A lone histidine marked the binding site on the target, a MaoC-like domain-containing protein from Alphaproteobacteria. It lay near the end of an exposed strand, beside a surface formed by helices and loops. The starting design was a 66-residue minibinder.

Target sequence: MVPPPTGLAEGINTLDSAQSGSDKYFDDYETGMFIDHHDGVTLEDSEHMLATRAYQNTARVHFDELAQQETRFGKRLIYGGHIISHARAMSFNGLENAVCVAGLNAGTHAAPAFAGDTIYAGTRIMDKAAIAGVESVGALRLRHFVTKNKPVGDIAELVNNQETETKPDDLLLDLDCWVWIARR

Starting binder sequence: HFFINLFIFYKYFKLDGKNYAIIIFIYSDGRRTYIVVVVVEEDNDEDDGTSKFKVVKVYIIEVPNR

All structures and binding effects described here came from computation rather than experiment. Each mutant was compared with the baseline, the best design up to that point. Edited residues belong to the binder, and the partners they touched belong to the target.

At the outset, the binder's fourth strand paired with the target backbone at Asn105, Gly107 and His109, while its N-terminal loop lay against the helices carrying target Leu8 and Ile84.

## Mutant 1

The edits were leucine 6 to phenylalanine, tyrosine 27 to isoleucine and lysine 54 to glutamine. Leu6 had no stable partner, Tyr27 rested on Cys100 and hydrogen-bonded to the Val101 backbone, and Lys54 grazed Asn105 and Ala106.

Introducing these edits lowered the predicted affinity, and the baseline was retained. The mutant could not be placed reliably on the target, leaving no contacts to explain the decline.

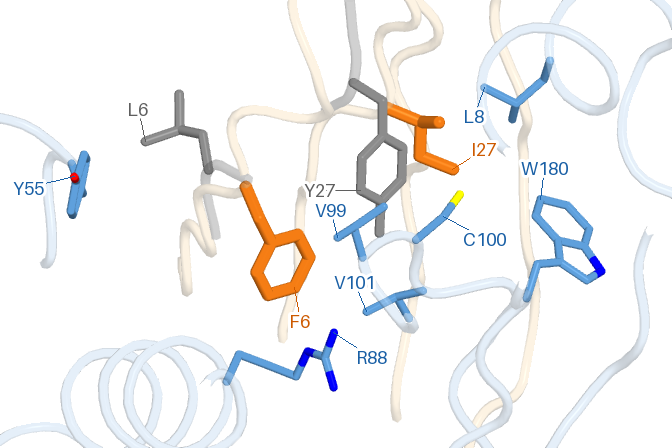
Tyrosine 27 to isoleucine and leucine 6 to phenylalanine, with old side chains in gray, new ones in orange and target residues, including Val99, Cys100 and Val101, in blue. Here and below, any dashes link polar atoms that lie close in one sampled model; the discussion ignores those that don't recur across predictions.

## Mutant 2

This mutant combined isoleucine 8 to phenylalanine, serine 51 to threonine and lysine 52 to serine. Ile8 brushed Tyr55, Ser51 paired its backbone with His109, and Lys52 lay against Thr108.

Predicted binding worsened sharply, and the edits were discarded. Again the binding mode was uncertain. Excess bulk at position 8 or a disturbed strand pairing could have been responsible.

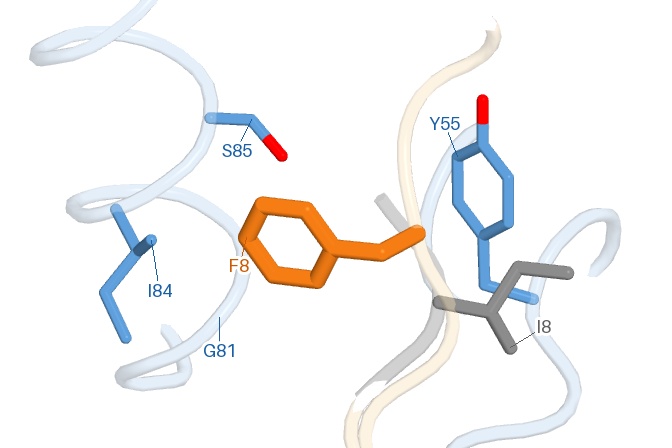
Isoleucine 8 to phenylalanine, with target Tyr55, Gly81, Ile84 and Ser85.

## Mutant 3

Here the edits were phenylalanine 9 to isoleucine, lysine 11 to glutamine and aspartate 48 to glutamate. Neither Phe9 nor Lys11 engaged the target consistently, and Asp48 only skimmed Arg72, Phe73 and Pro112.

Modelled affinity was higher, and this mutant became the baseline. Ile9 packed against Tyr55, Gln11 hydrogen-bonded to the backbone of that residue, and the longer Glu48 reached Arg72 to form a salt bridge. Binder Tyr10 also met target Tyr79. The gain plausibly came from putting idle positions to use, although their shares could not be separated.

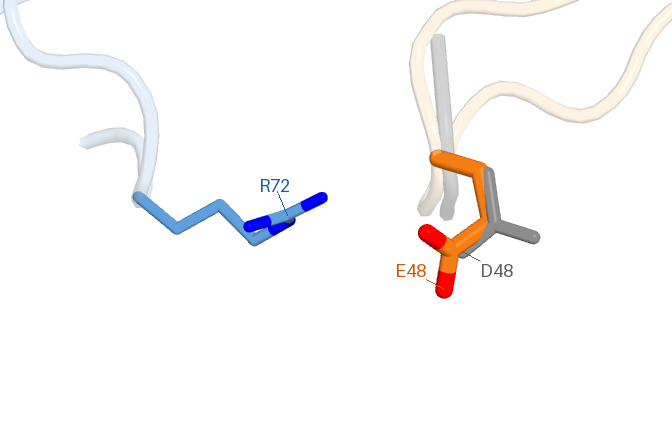
Aspartate 48 to glutamate, with target Arg72.

## Mutant 4

Phenylalanine 2 to leucine was paired with isoleucine 60 to threonine. Phe2 had no regular partner, whereas Ile60 sat against Pro5 and Trp180.

With these edits applied, expected binding went down, and neither was kept. Leu2 grazed Gly11 and Thr14, and binder Ile23 met Leu104, but Thr60 lost hold of the target. The smaller, polar threonine probably covered the proline and tryptophan rings poorly.

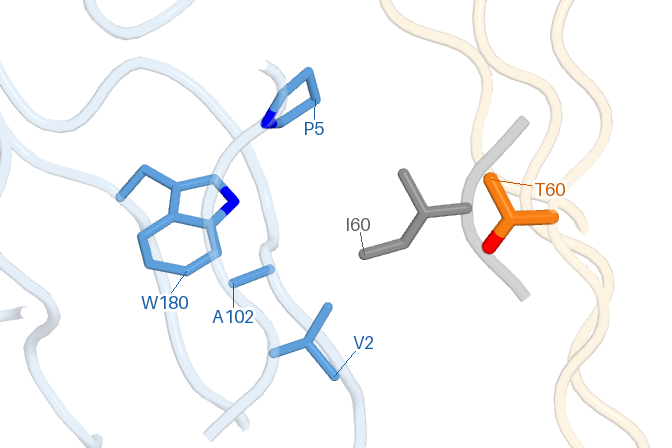
Isoleucine 60 to threonine, with target Pro5, Ala102 and Trp180.

## Mutant 5

Phenylalanine 2 to leucine was next combined with phenylalanine 25 to tryptophan and valine 55 to isoleucine. Phe2 was unengaged, Phe25 contacted Val101 and Leu104, and Val55 touched Leu104 and Asn105, pairing with the latter's backbone.

The model suggested lower affinity than before, so the baseline stood. Trp25 and Ile55 kept the same partners, and Leu2 brushed Gln19. Binder Asp29 gained contact with Gly11, while Ile8 left Arg88. The added bulk may have displaced that loop, but the contacts gave no firm explanation.

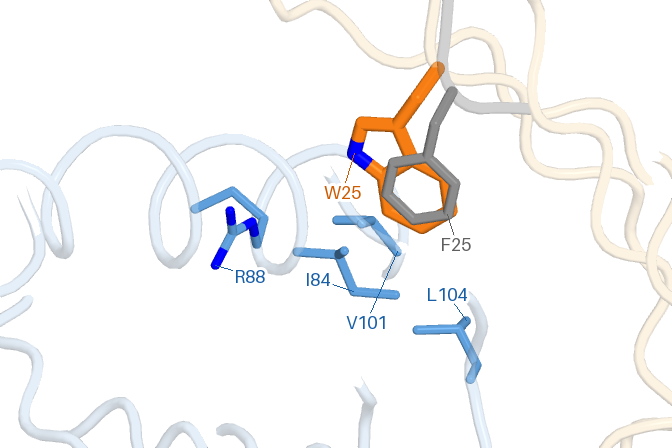
Phenylalanine 25 to tryptophan, with target Ile84, Arg88, Val101 and Leu104.

## Mutant 6

The edits were phenylalanine 2 to leucine, valine 36 to alanine and phenylalanine 53 to leucine. Phe2 lacked a partner, and Val36 lightly touched Val101 and Ala102. Phe53 lay across Ala106, Gly107, His109 and Leu175, with its backbone bonded to Gly107.

Under these edits, the predicted interface became weaker, and they were dropped. Leu2 stayed idle and Ala36 grazed only Val101. Leu53 held Gly107 and His109 but no longer reached Ala106 or Leu175. The Glu48 salt bridge, the Lys52 contact with Thr108 and the Val55 pairing with Asn105 also disappeared, suggesting that the phenylalanine ring had helped seat the whole strand.

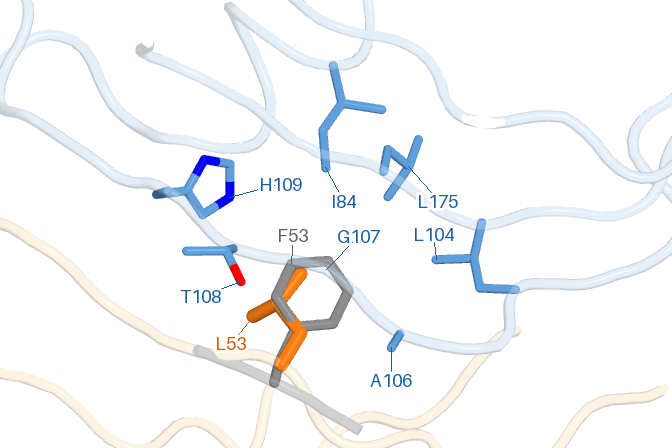
Phenylalanine 53 to leucine, with target Ala106, Gly107, His109 and Leu175.

## Mutant 7

This mutant carried isoleucine 8 to valine, valine 36 to threonine and valine 58 to glutamine. In the baseline, Ile8 contacted Ile84, Ser85 and Arg88. Val36 skimmed Val101 and Ala102, and Val58 skimmed Ala102 and Gly103.

Introducing the edits raised the predicted affinity, and all were carried forward. Val8 stayed against Ile84 and Ser85, adding a hydrogen bond from its own backbone to Ser85. Thr36 bonded to the Val101 backbone, while Gln58 lay on Gly103 and bonded to the Leu104 backbone. An exposed strand offers unpaired backbone groups, which likely suited these polar side chains. The gain came despite the loss of the Glu48 salt bridge and of the Tyr27 bond to Val101.

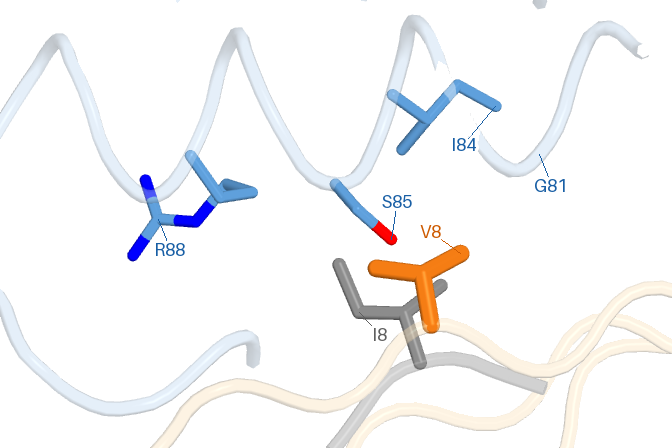
Isoleucine 8 to valine, with target Gly81, Ile84, Ser85 and Arg88.

## Mutant 8

Tyrosine 12 to valine accompanied valine 55 to leucine. Tyr12 rested on Ala59, and Val55 on Leu104 and Asn105.

Computed binding held, and the baseline was unchanged. Val12 lost contact with the target. Leu55 gave up Leu104 but touched Asn105 and paired with its backbone, and binder Phe25 reached Arg88. These small losses and gains may have cancelled.

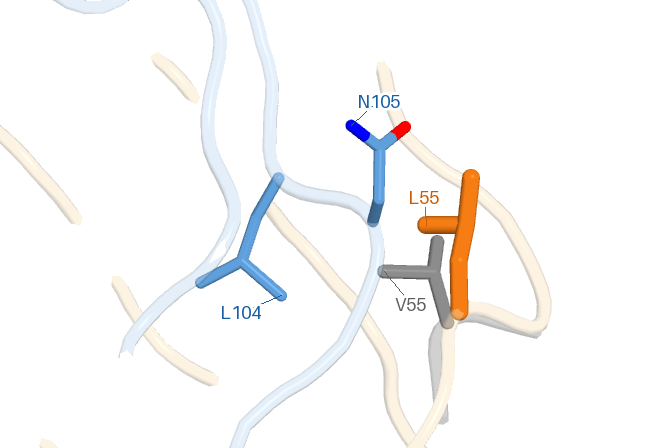
Valine 55 to leucine, with target Leu104 and Asn105.

## Mutant 9

The edits were isoleucine 4 to arginine, tyrosine 12 to serine and tyrosine 27 to asparagine. Ile4 had no lasting contact, Tyr12 touched Ala59, and Tyr27 now covered Leu8, Val99 and Cys100.

Modelled affinity was similar to that of the baseline, which was retained. Arg4 packed against Phe92 and hydrogen-bonded to Ser91 and the Ala98 backbone, but brought its positive charge close to Arg88. Ser12 was disengaged, while Asn27 kept Cys100 and bonded to the Val99 backbone. Repulsion and lost aromatic packing may have offset the new bonds.

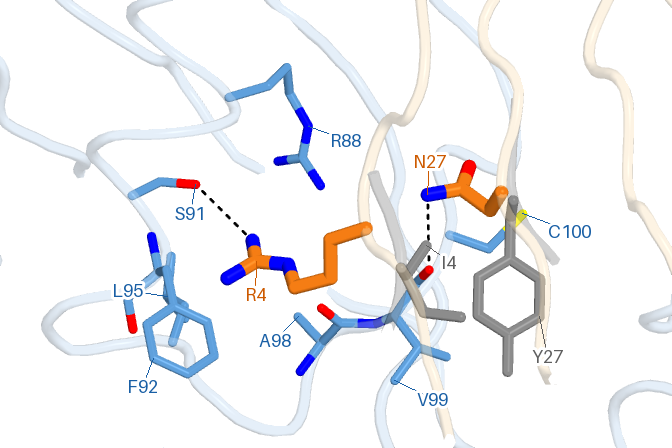
Isoleucine 4 to arginine and tyrosine 27 to asparagine, with target Arg88, Ser91, Phe92, Val99 and Cys100.

## Mutant 10

This mutant joined tyrosine 34 to phenylalanine, phenylalanine 53 to threonine and isoleucine 60 to lysine. Tyr34 contacted Pro5 and Leu8 and bonded to the Leu8 backbone. Phe53 spanned Leu104, Ala106, Gly107, His109 and Leu175, and Ile60 touched Trp180.

With these edits applied, expected binding fell steeply, and the mutant was set aside. Phe34 still packed but lacked the hydroxyl for hydrogen bonding. Thr53 bonded to the Gly107 backbone yet lost all of the ring's packing. Lys60 lay against Trp180 and Ala102 and bonded to the latter's backbone. Even a restored Glu48 salt bridge did not compensate, and the uncovered surface at position 53 seemed the likeliest cause.

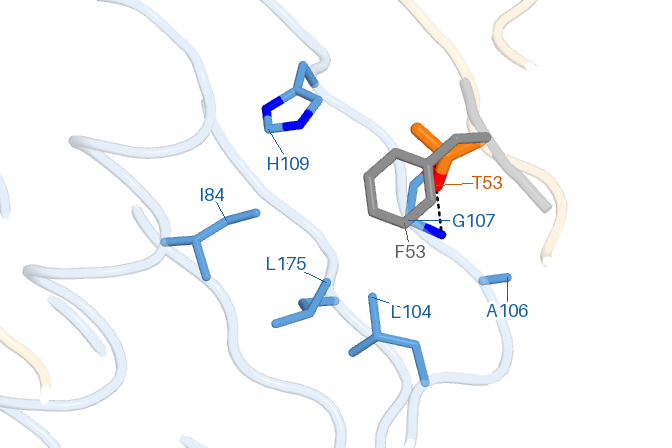
Phenylalanine 53 to threonine, with target Leu104, Ala106, Gly107, His109 and Leu175.

## Mutant 11

The edits were phenylalanine 2 to leucine, valine 38 to leucine and glutamate 62 to isoleucine. Phe2 remained unengaged, Val38 contacted Leu104, and Glu62 grazed Pro5.

The model placed affinity lower than before, and the baseline stood. Leu2 found no partner, Leu38 kept Leu104 and Ile62 settled on Pro5, but binder Gln58 lost both Gly103 and its bond to Leu104. The larger Leu38 may have crowded it out. However, every mutant containing Leu2 had fared worse, so that edit could have contributed to each of those declines.

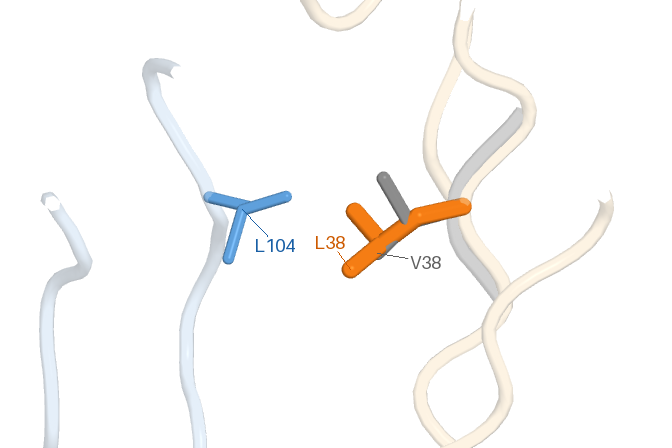
Valine 38 to leucine, with target Leu104.

## Mutant 12

Tyrosine 10 to lysine was paired with tyrosine 27 to valine. Tyr10 lay over Tyr79, Gly80, Gly81 and Ile84, and Tyr27 over Leu8, Val99 and Cys100.

Under these edits, the predicted interface became stronger, giving a new baseline. Lys10 packed against Tyr79 and Gly81, bonded to Tyr79 through its own backbone, and hydrogen-bonded to His109. Lysine suits such a spot because its long nonpolar stem ends in a hydrogen-bond donor. Val27 kept only Cys100, while binder Phe3 gained Leu8, Gly11 and Ile12, perhaps using the vacated space. Either change might have outweighed the loss of the Gln11 bond to Tyr55.

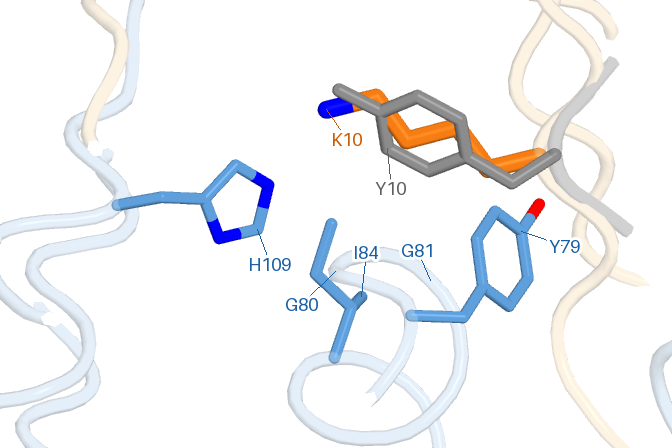
Tyrosine 10 to lysine, with target Tyr79, Gly81, Ile84 and His109.

## Mutant 13

The edits were aspartate 29 to asparagine, glutamate 48 to asparagine and valine 55 to threonine. Asp29 brushed Gly11, Glu48 only skimmed Arg72, Phe73 and Pro112, and Val55 contacted Leu104 and Asn105.

Introducing them left the predicted affinity about level, and they were not adopted. Both asparagines remained marginal, suggesting that the charges had mattered little. Thr55 traded nonpolar packing for hydrogen bonds to the Leu104 and Asn105 backbone, apparently an even exchange.

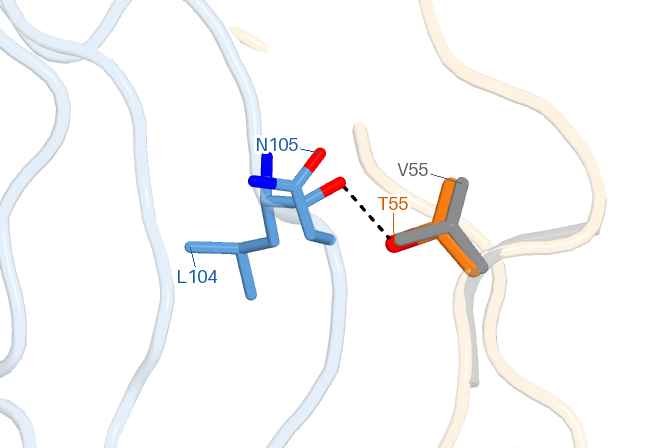
Valine 55 to threonine, with target Leu104 and Asn105.

## Mutant 14

Lysine 10 to tyrosine came with aspartate 29 to phenylalanine and glutamine 58 to glutamate. Lys10 engaged Tyr79, Gly81 and His109, Asp29 grazed Gly11, and Gln58 held Gly103 and the Leu104 backbone.

Computed binding worsened, and the edits were discarded. Tyr10 recovered its earlier packing without the hydrogen bonds of lysine, and Glu58 kept the partners of glutamine. Phe29 covered Leu8, Gly11 and Val99, while binder Phe3 lost Leu8, Gly11 and Ile12. Both the missing lysine and competition between the two rings were plausible causes.

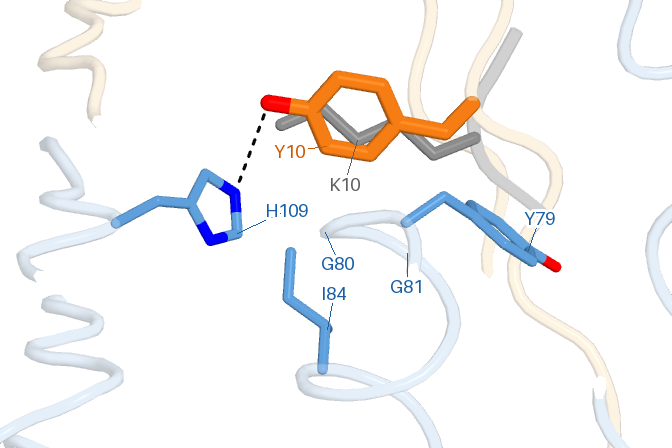
Lysine 10 to tyrosine, with target Tyr79, Gly80, Gly81, Ile84 and His109.

## Mutant 15

The edits were phenylalanine 7 to glutamate, phenylalanine 25 to leucine and phenylalanine 53 to lysine. Phe7 brushed Ser85, Phe25 bridged Ile84, Arg88, Val101 and Leu104, and Phe53 covered Ala106, Gly107, His109 and Leu175.

Modelled affinity was much lower, and the baseline was retained. Glu7 met Tyr55, but Leu25 reached only Val101. Lys53 kept Gly107 and hydrogen-bonded to His109, while losing Ala106 and Leu175. Binder Lys10 gave up Gly81 and His109, and Asn5 lost its bond to Val99. Removing the central aromatic rings probably hollowed out the interface.

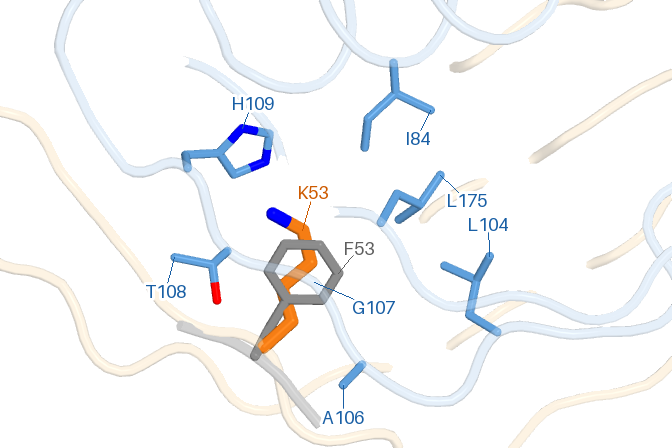
Phenylalanine 53 to lysine, with target Ala106, Gly107, His109 and Leu175.

## What the predictions favored

The best design was mutant 12, which included the edits of mutants 3 and 7. Its interface was modelled with confidence, and its predicted binding was far better than at the start.

Final binder sequence: HFFINLFVIKQYFKLDGKNYAIIIFIVSDGRRTYITVVVVEEDNDEDEGTSKFKVVKQYIIEVPNR

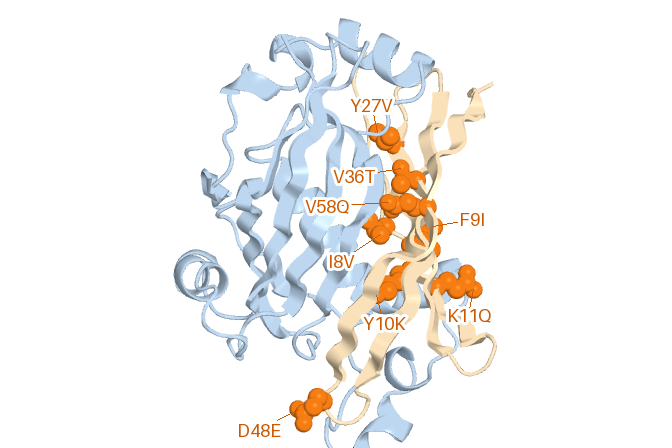
The final complex, with the target in pale blue, the binder in pale orange and side chains differing from the start as orange spheres.

The predictions favored a binder strand paired with target Gly107 and His109 and supported by nonpolar side chains. Phenylalanine was preferred at binder position 53, over Ala106 and Leu175, and at 25, between Ile84 and Leu104. Isoleucine suited position 60 against Pro5 and Trp180. Every mutant replacing one of these fared worse, although always with other edits present.

Around this core, the favored side chains were hydrogen-bond donors: Lys10 toward target His109, and Asn5, Tyr34, Thr36 and Gln58 toward exposed target backbone. Compact valines served at 8, 27 and 38, with Phe3 covering the helix at target Leu8 and Ile9 resting on target Tyr55. Positions 12, 48 and 55 appeared more tolerant. The predictions argued against giving up the ring at 53 or 25 for leucine or a polar residue, and more tentatively against extra bulk at 8, 25, 29 or 38, leucine at 2, and positive charge beside target Arg88.